# Changing a minibinder against an SCP2 sterol-binding domain protein

The target was an SCP2 sterol-binding domain-containing protein from the Terrabacteria group.

Target sequence: MTKEELSAALEEAKARAKTDGSGNDVPDLVLRILTAASGTDTVRDALKDVKAGRALLRFTDIGRAIEFQAGAGELHAEMADVKGRGPKVDATSATWLGLLSGTIKPWLAFTRGMVIARAGLTELRWLQQVAERLQKAYAE

Starting binder: QDPGIALIRRLPSLWKQFKSGEISVRTAKKLAQEAFDEYKEEVKGEEGAEENIKFMKFMKEAVFEGVSEDDN

A model of the two together, with the target as the first chain:
């Protein structure tokens, strides 16, 4: 069941964050979380009135990336080339794990330099909107 | 040069100056407020400025969330 898959992946992320928040396999766990989230009605409803957008999520300490697309009631993620084009969001694997597990607030990560967005202002507003709605959906 | 992007990048710099002890949290908040005020004046009257100003206000206030001015 997709909700059970999401809960299991989030519990693994929280456990990893307490012991070692980094590692070459962190993007695989992040992808599991995003894929499980994409299958929930709560997340689809949360993104229904968000304009569709995309960003390349880069794990700067290990050289991996995830293509992330969200909006119009949909969420899609897949492993991608770090040299992809368009808006990018850069962070270490430990920071990504903290964001996905809910231990790091997105707005603090952005404003305190834990996450660096390489995008225009419209894309930054989209990123903040998506991050807020996804964290709220995970809390339910 | 996008003034919104410039403001967004200023916030982590102020945070680092505060964490290093170079400036107090009160000074850092004052500088962030001054940068935000300059941003508001620069974009005044532009299309979409109201939404961008709300976004920037949220970010400016978020950077020092949970930091008491009495904690030196």

All structures and effects on binding described here came from computation rather than experiment.

## I5Y and E65Y

The mutant carrying I5Y and E65Y was predicted to bind worse than the starting design. Binder I5 had rested against target G120, whereas Y5 only grazed A117 and A119. In the binder's terminal loop, Y65 kept a backbone hydrogen bond to target R112 but lost the glutamate's salt bridge to K105 and hydrogen bond to W107. Either change could have been responsible.

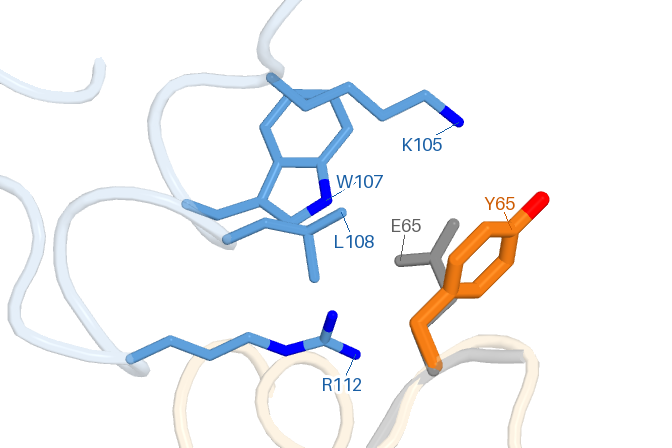
E65Y is shown with the old side chain in gray, the new one in orange, and target K105, W107, L108 and R112 in blue. In every panel, a dashed line is a polar contact in that particular model; the text goes by what most predictions agree on, which may be fewer bonds.

## F55Y

F55Y, in the binder's third helix, was predicted to strengthen binding. The ring still lay against target L121, R125 and Q128, though no longer L124, and gained a hydrogen bond to Q128. Tyrosine probably suited this partly polar patch by adding a hydroxyl while retaining the ring. This mutant became the running best.

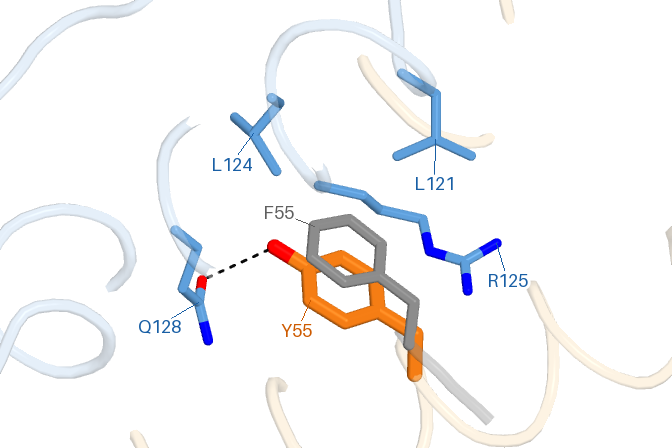
F55Y is shown with target L121, L124, R125 and Q128.

## R9I and L11N

Together, R9I and L11N in the first helix were predicted to weaken binding greatly. Binder R9 had hydrogen-bonded to the backbone of target A117, and binder L11 had touched target T111. Isoleucine's side chain cannot donate such a bond, and asparagine is less suited to nonpolar packing, but the mutant could not be placed reliably enough to check either explanation.

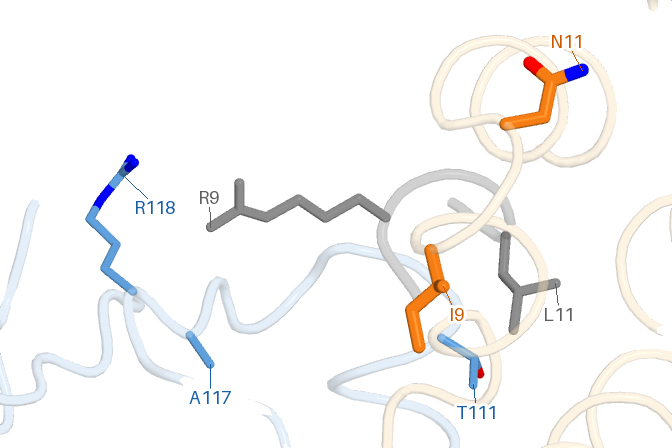
R9I and L11N are overlaid on the earlier design's pose beside target T111, A117 and R118.

## R9V

R9V alone was expected to give a much weaker binder. Valine lost the bond to target A117 and found no stable replacement. Binder Y55 also lost its hydrogen bond to target Q128, and binder I5 and M59 lost some packing, suggesting that the effect spread across the interface.

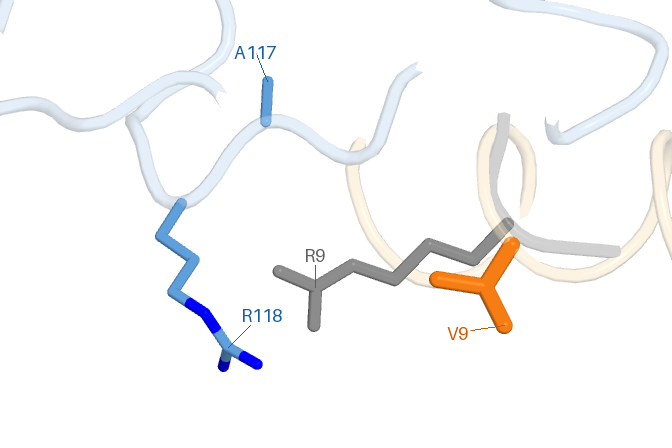
R9V is shown with target A117 and R118.

## V63T

The third-helix change V63T was predicted to be harmful. Threonine preserved both the packing against target T111 and the backbone hydrogen bond to R112, although binder P12 lost touch with that arginine. The local contacts did not explain the result; perhaps a hydroxyl fitted less well than the methyl it replaced.

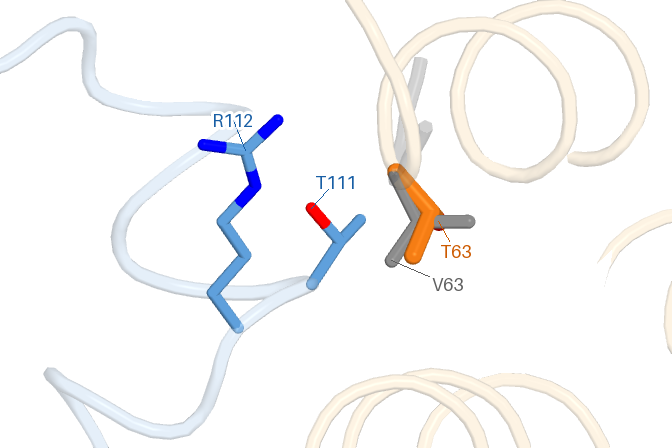
V63T is shown with target T111 and R112.

## Y55E

With Y55E, the design was predicted to bind far worse. Its position on the target was uncertain, so no new contacts could be assigned. A charged glutamate was probably a poor substitute for a broad ring that had covered target L121, R125 and Q128, even with that positive arginine nearby.

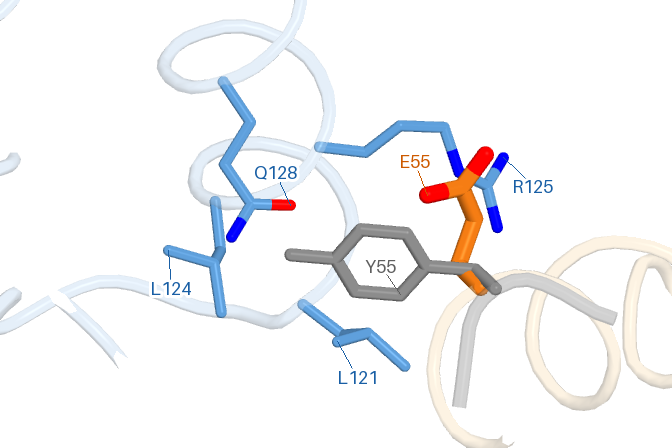
Y55E is shown with target L121, L124, R125 and Q128.

## A62I

A62I, in the third helix, was predicted to be very harmful. Both side chains touched target W107, but the mutant lost the bond from binder R9 to target A117 and the contact from binder P12 to target R112. The branched isoleucine may have needed more room than the tryptophan allowed, shifting the binder.

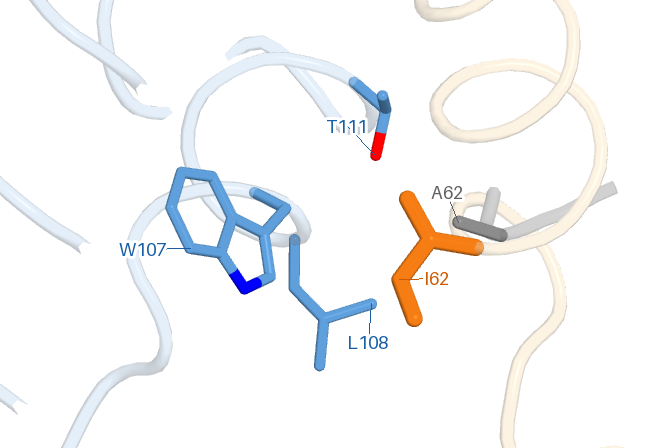
A62I is shown with target W107, L108 and T111.

## D2L and F64D

The mutant combining D2L and F64D was expected to be a far weaker binder. Binder D2, in the opening loop, had only brushed target L121, as third-helix F64 had brushed target R112. Such faint contacts did not explain the result, and no dependable bound arrangement emerged to separate the changes.

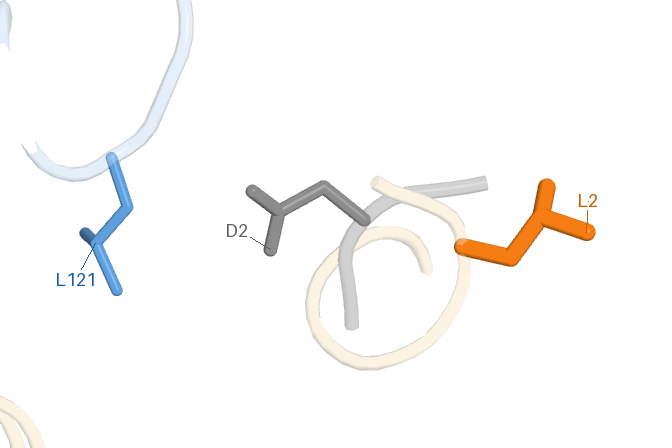
D2L is overlaid on the earlier design's pose beside target L121.

## V63A

V63A was predicted to weaken binding. Alanine still touched target T111 and kept the backbone bond to R112, while binder M59 gained a contact with target F110. Taken with V63T, this suggested that valine's full nonpolar surface mattered, since both replacements offered less of it.

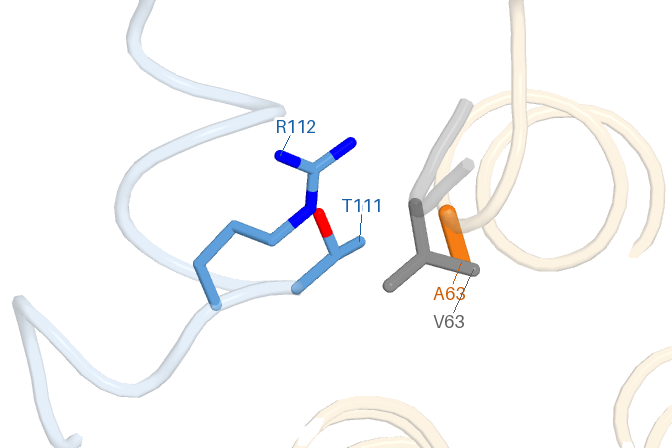
V63A is shown with target T111 and R112.

## R9A and L11F

Pairing R9A with L11F gave a mutant predicted to bind worse. Binder F11 maintained the leucine's contact with target T111, but A9 lost the bond to target A117. Binder P12 and M59 also lost some packing. Removing the arginine was a plausible cause, though its effect was not isolated.

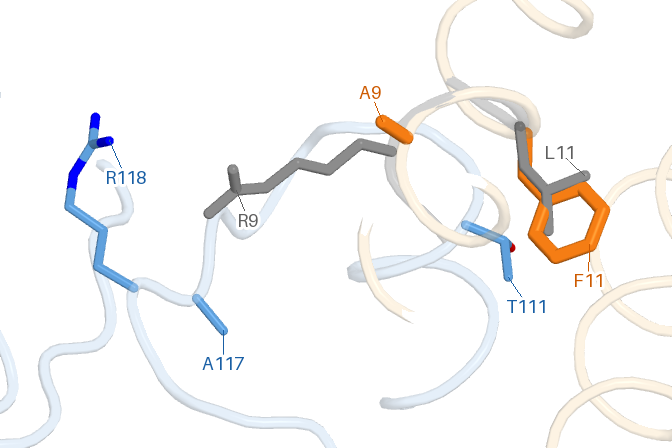
R9A and L11F are shown with target T111, A117 and R118.

## W15E

In the first helix, W15E was predicted to weaken binding sharply. Glutamate stayed against target R112 and even formed a salt bridge with it. However, binder E65 lost its salt bridge to target K105 and its backbone bond to R112. Neither the new charge pair nor added contacts from binder D2 and I5 appeared to compensate for this and for the missing tryptophan, whose flat face suits arginine.

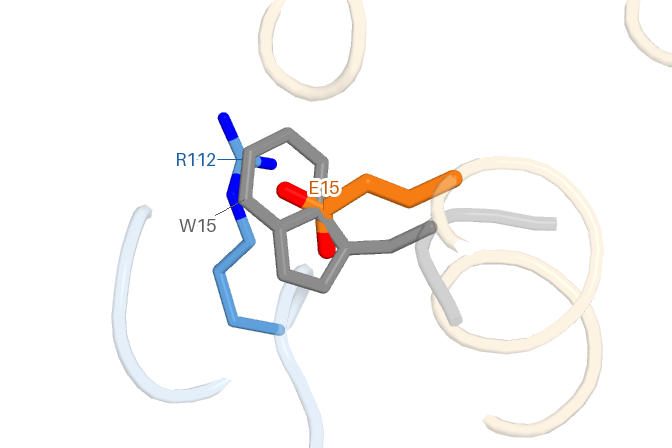
W15E is shown with target R112.

## R9M

The R9M mutant was expected to be a weaker binder. Methionine is long and flexible like arginine, but it cannot donate a side-chain hydrogen bond to target A117, and it made no lasting target contact. Length alone apparently could not replace arginine's charged, polar tip.

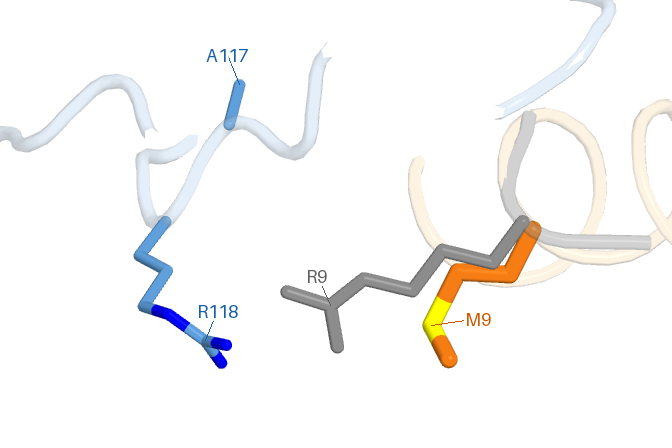
R9M is shown with target A117 and R118.

## M56F

M56F, in the third helix, was predicted to make the design bind much worse. Phenylalanine met target L121 just as methionine had, but binder I5 lost contact with target G120, and binder R9 lost its bond to target A117. The rigid ring may have wedged the first helix away.

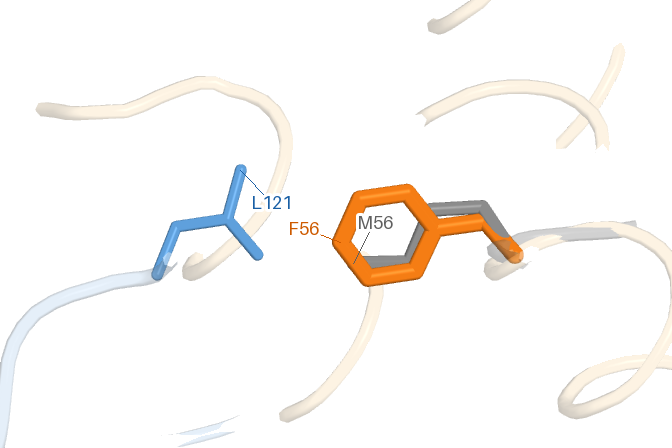
M56F is shown with target L121.

## E51D

E51D, also in the third helix, was predicted to be helpful. Glutamate had scarcely reached target R125, whereas aspartate formed a salt bridge with it. Binder I5 also gained packing against target L124. The shorter side chain probably held the same charge in a better position. The running best now carried F55Y and E51D.

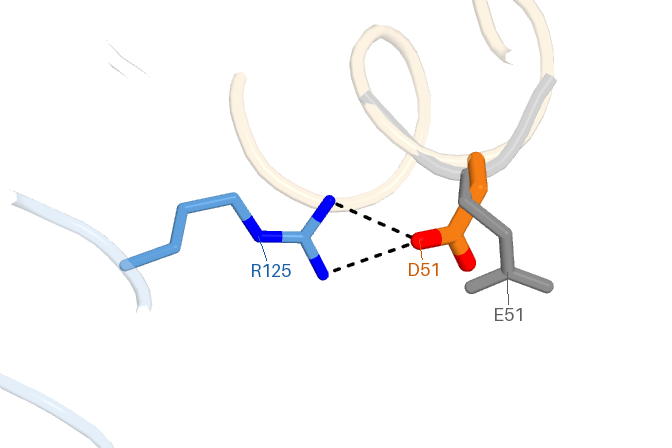
E51D is shown with target R125.

## V63A with D51 in place

On the new running best, V63A was again predicted to be harmful. The contacts with target T111 and R112 survived, but this time binder E65 lost its salt bridge to target K105. That loss had not occurred before, so reduced nonpolar surface remained the more consistent explanation.

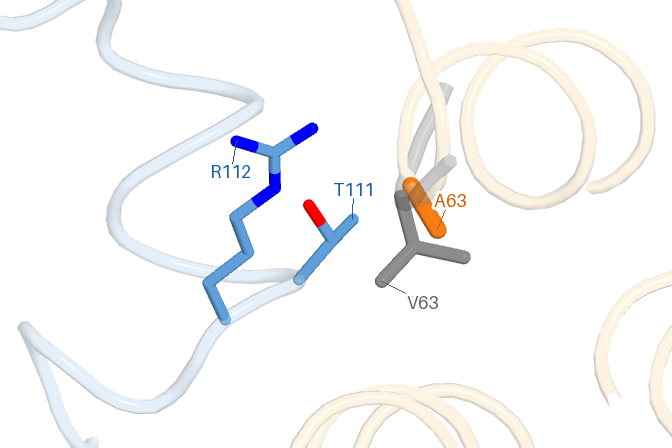
V63A is shown with target T111 and R112.

## G4L and Y55F

The mutant with G4L and Y55F was predicted to bind far worse, and its placement was unreliable. Y55F removed the hydroxyl available to target Q128, while G4L added bulk where the first helix had just skimmed target L121. The starting design had accommodated F55, so crowding by leucine may have contributed, but G4L was not tried alone.

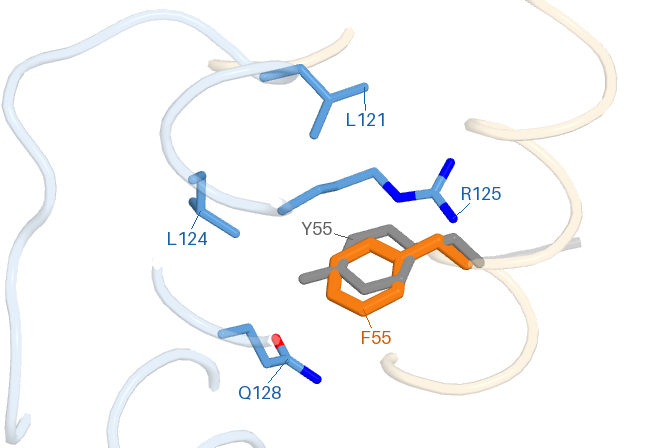
Y55F is overlaid on the earlier design's pose beside target L121, L124, R125 and Q128.

## N52E and M56E

N52E and M56E together were predicted to be severely harmful. In the third helix, E52 still touched target L121 but lost the asparagine's hydrogen bond to R125, and E56 hardly reached L121. The salt bridge from binder D51 to target R125 also disappeared. Clustering negative charges around a leucine was probably unfavorable, though each change's share was unknown.

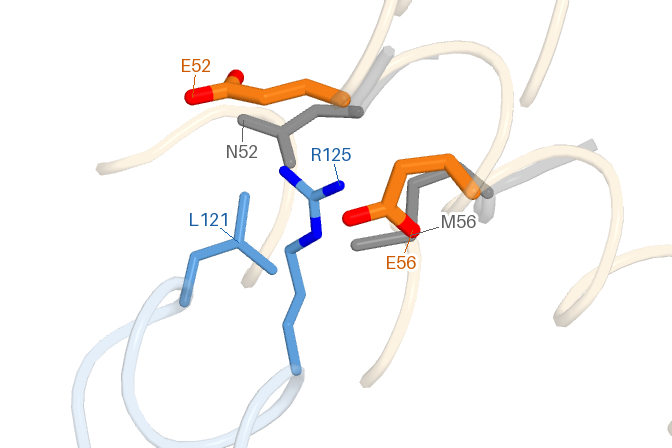
N52E and M56E are shown with target L121 and R125.

## I5M and P12N

I5M and P12N, both in the first helix, were predicted to strengthen binding. Binder M5 kept the isoleucine's contacts with target G120, L121 and L124, dropping A119. Binder P12 had rested on target T111, R112 and G113. N12 still touched G113 and hydrogen-bonded to the backbone of target F110 and T111, including a backbone-to-backbone bond with T111.

Unlike proline, asparagine can donate hydrogen bonds from both its side chain and its backbone. That offered a plausible explanation, although neither change was isolated. Binder R9 lost its bond to target A117, so that bond was apparently dispensable here, but it also no longer sat close to the like-charged target R118. Binder L11 lost its contact with target T111. Both changes were kept.

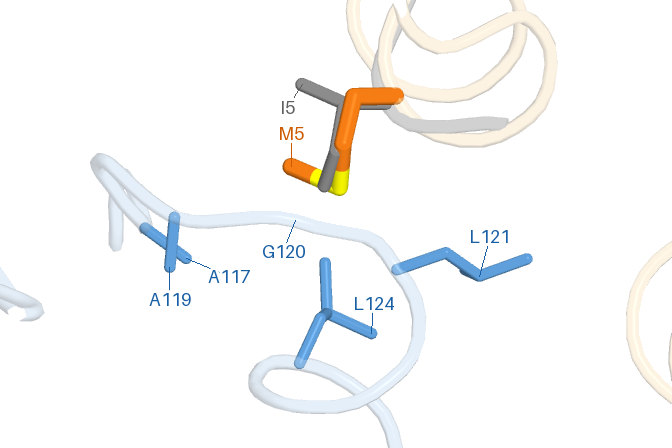
I5M is shown with target A117, A119, G120, L121 and L124.

## The design with I5M, P12N, E51D and F55Y

The best design overall carried I5M, P12N, E51D and F55Y. It was predicted to bind far better than the start, and its interface was modelled with confidence.

Final binder: QDPGMALIRRLNSLWKQFKSGEISVRTAKKLAQEAFDEYKEEVKGEEGAEDNIKYMKFMKEAVFEGVSEDDN

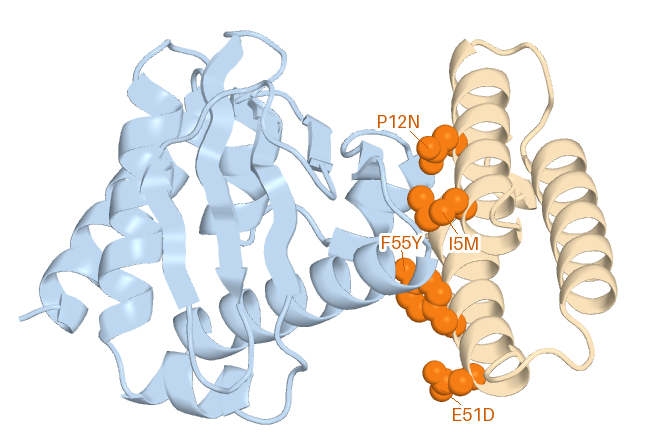
The final complex is shown with the target in pale blue, the binder in pale orange, and side chains that differ from the start as orange spheres.

## What the predictions favored against this target

Around target L121, L124, R125 and Q128, the predictions favored nonpolar packing edged with well-placed polar groups. On the binder, that meant tyrosine's ring and hydroxyl at 55, a short acid at 51, a neutral amide at 52 and flexible methionine at 56, with M5 and I8 packing alongside.

Around target W107, T111 and R112, they favored a small alanine at binder position 62, valine at 63 and tryptophan at 15, with binder F58 and M59 covering the target tryptophan. The best design also had glutamate at 65 for target K105 and W107, and asparagine at 12 for the target backbone, though both positions were only tested in paired changes.

The predictions argued against nonpolar replacements for binder R9, extra bulk at 56 or 62, a smaller or more polar residue at 63, and acids at 52 and 56 together. They also strongly disfavored trading the rings at 15 or 55 for glutamate, even though each faced a target arginine.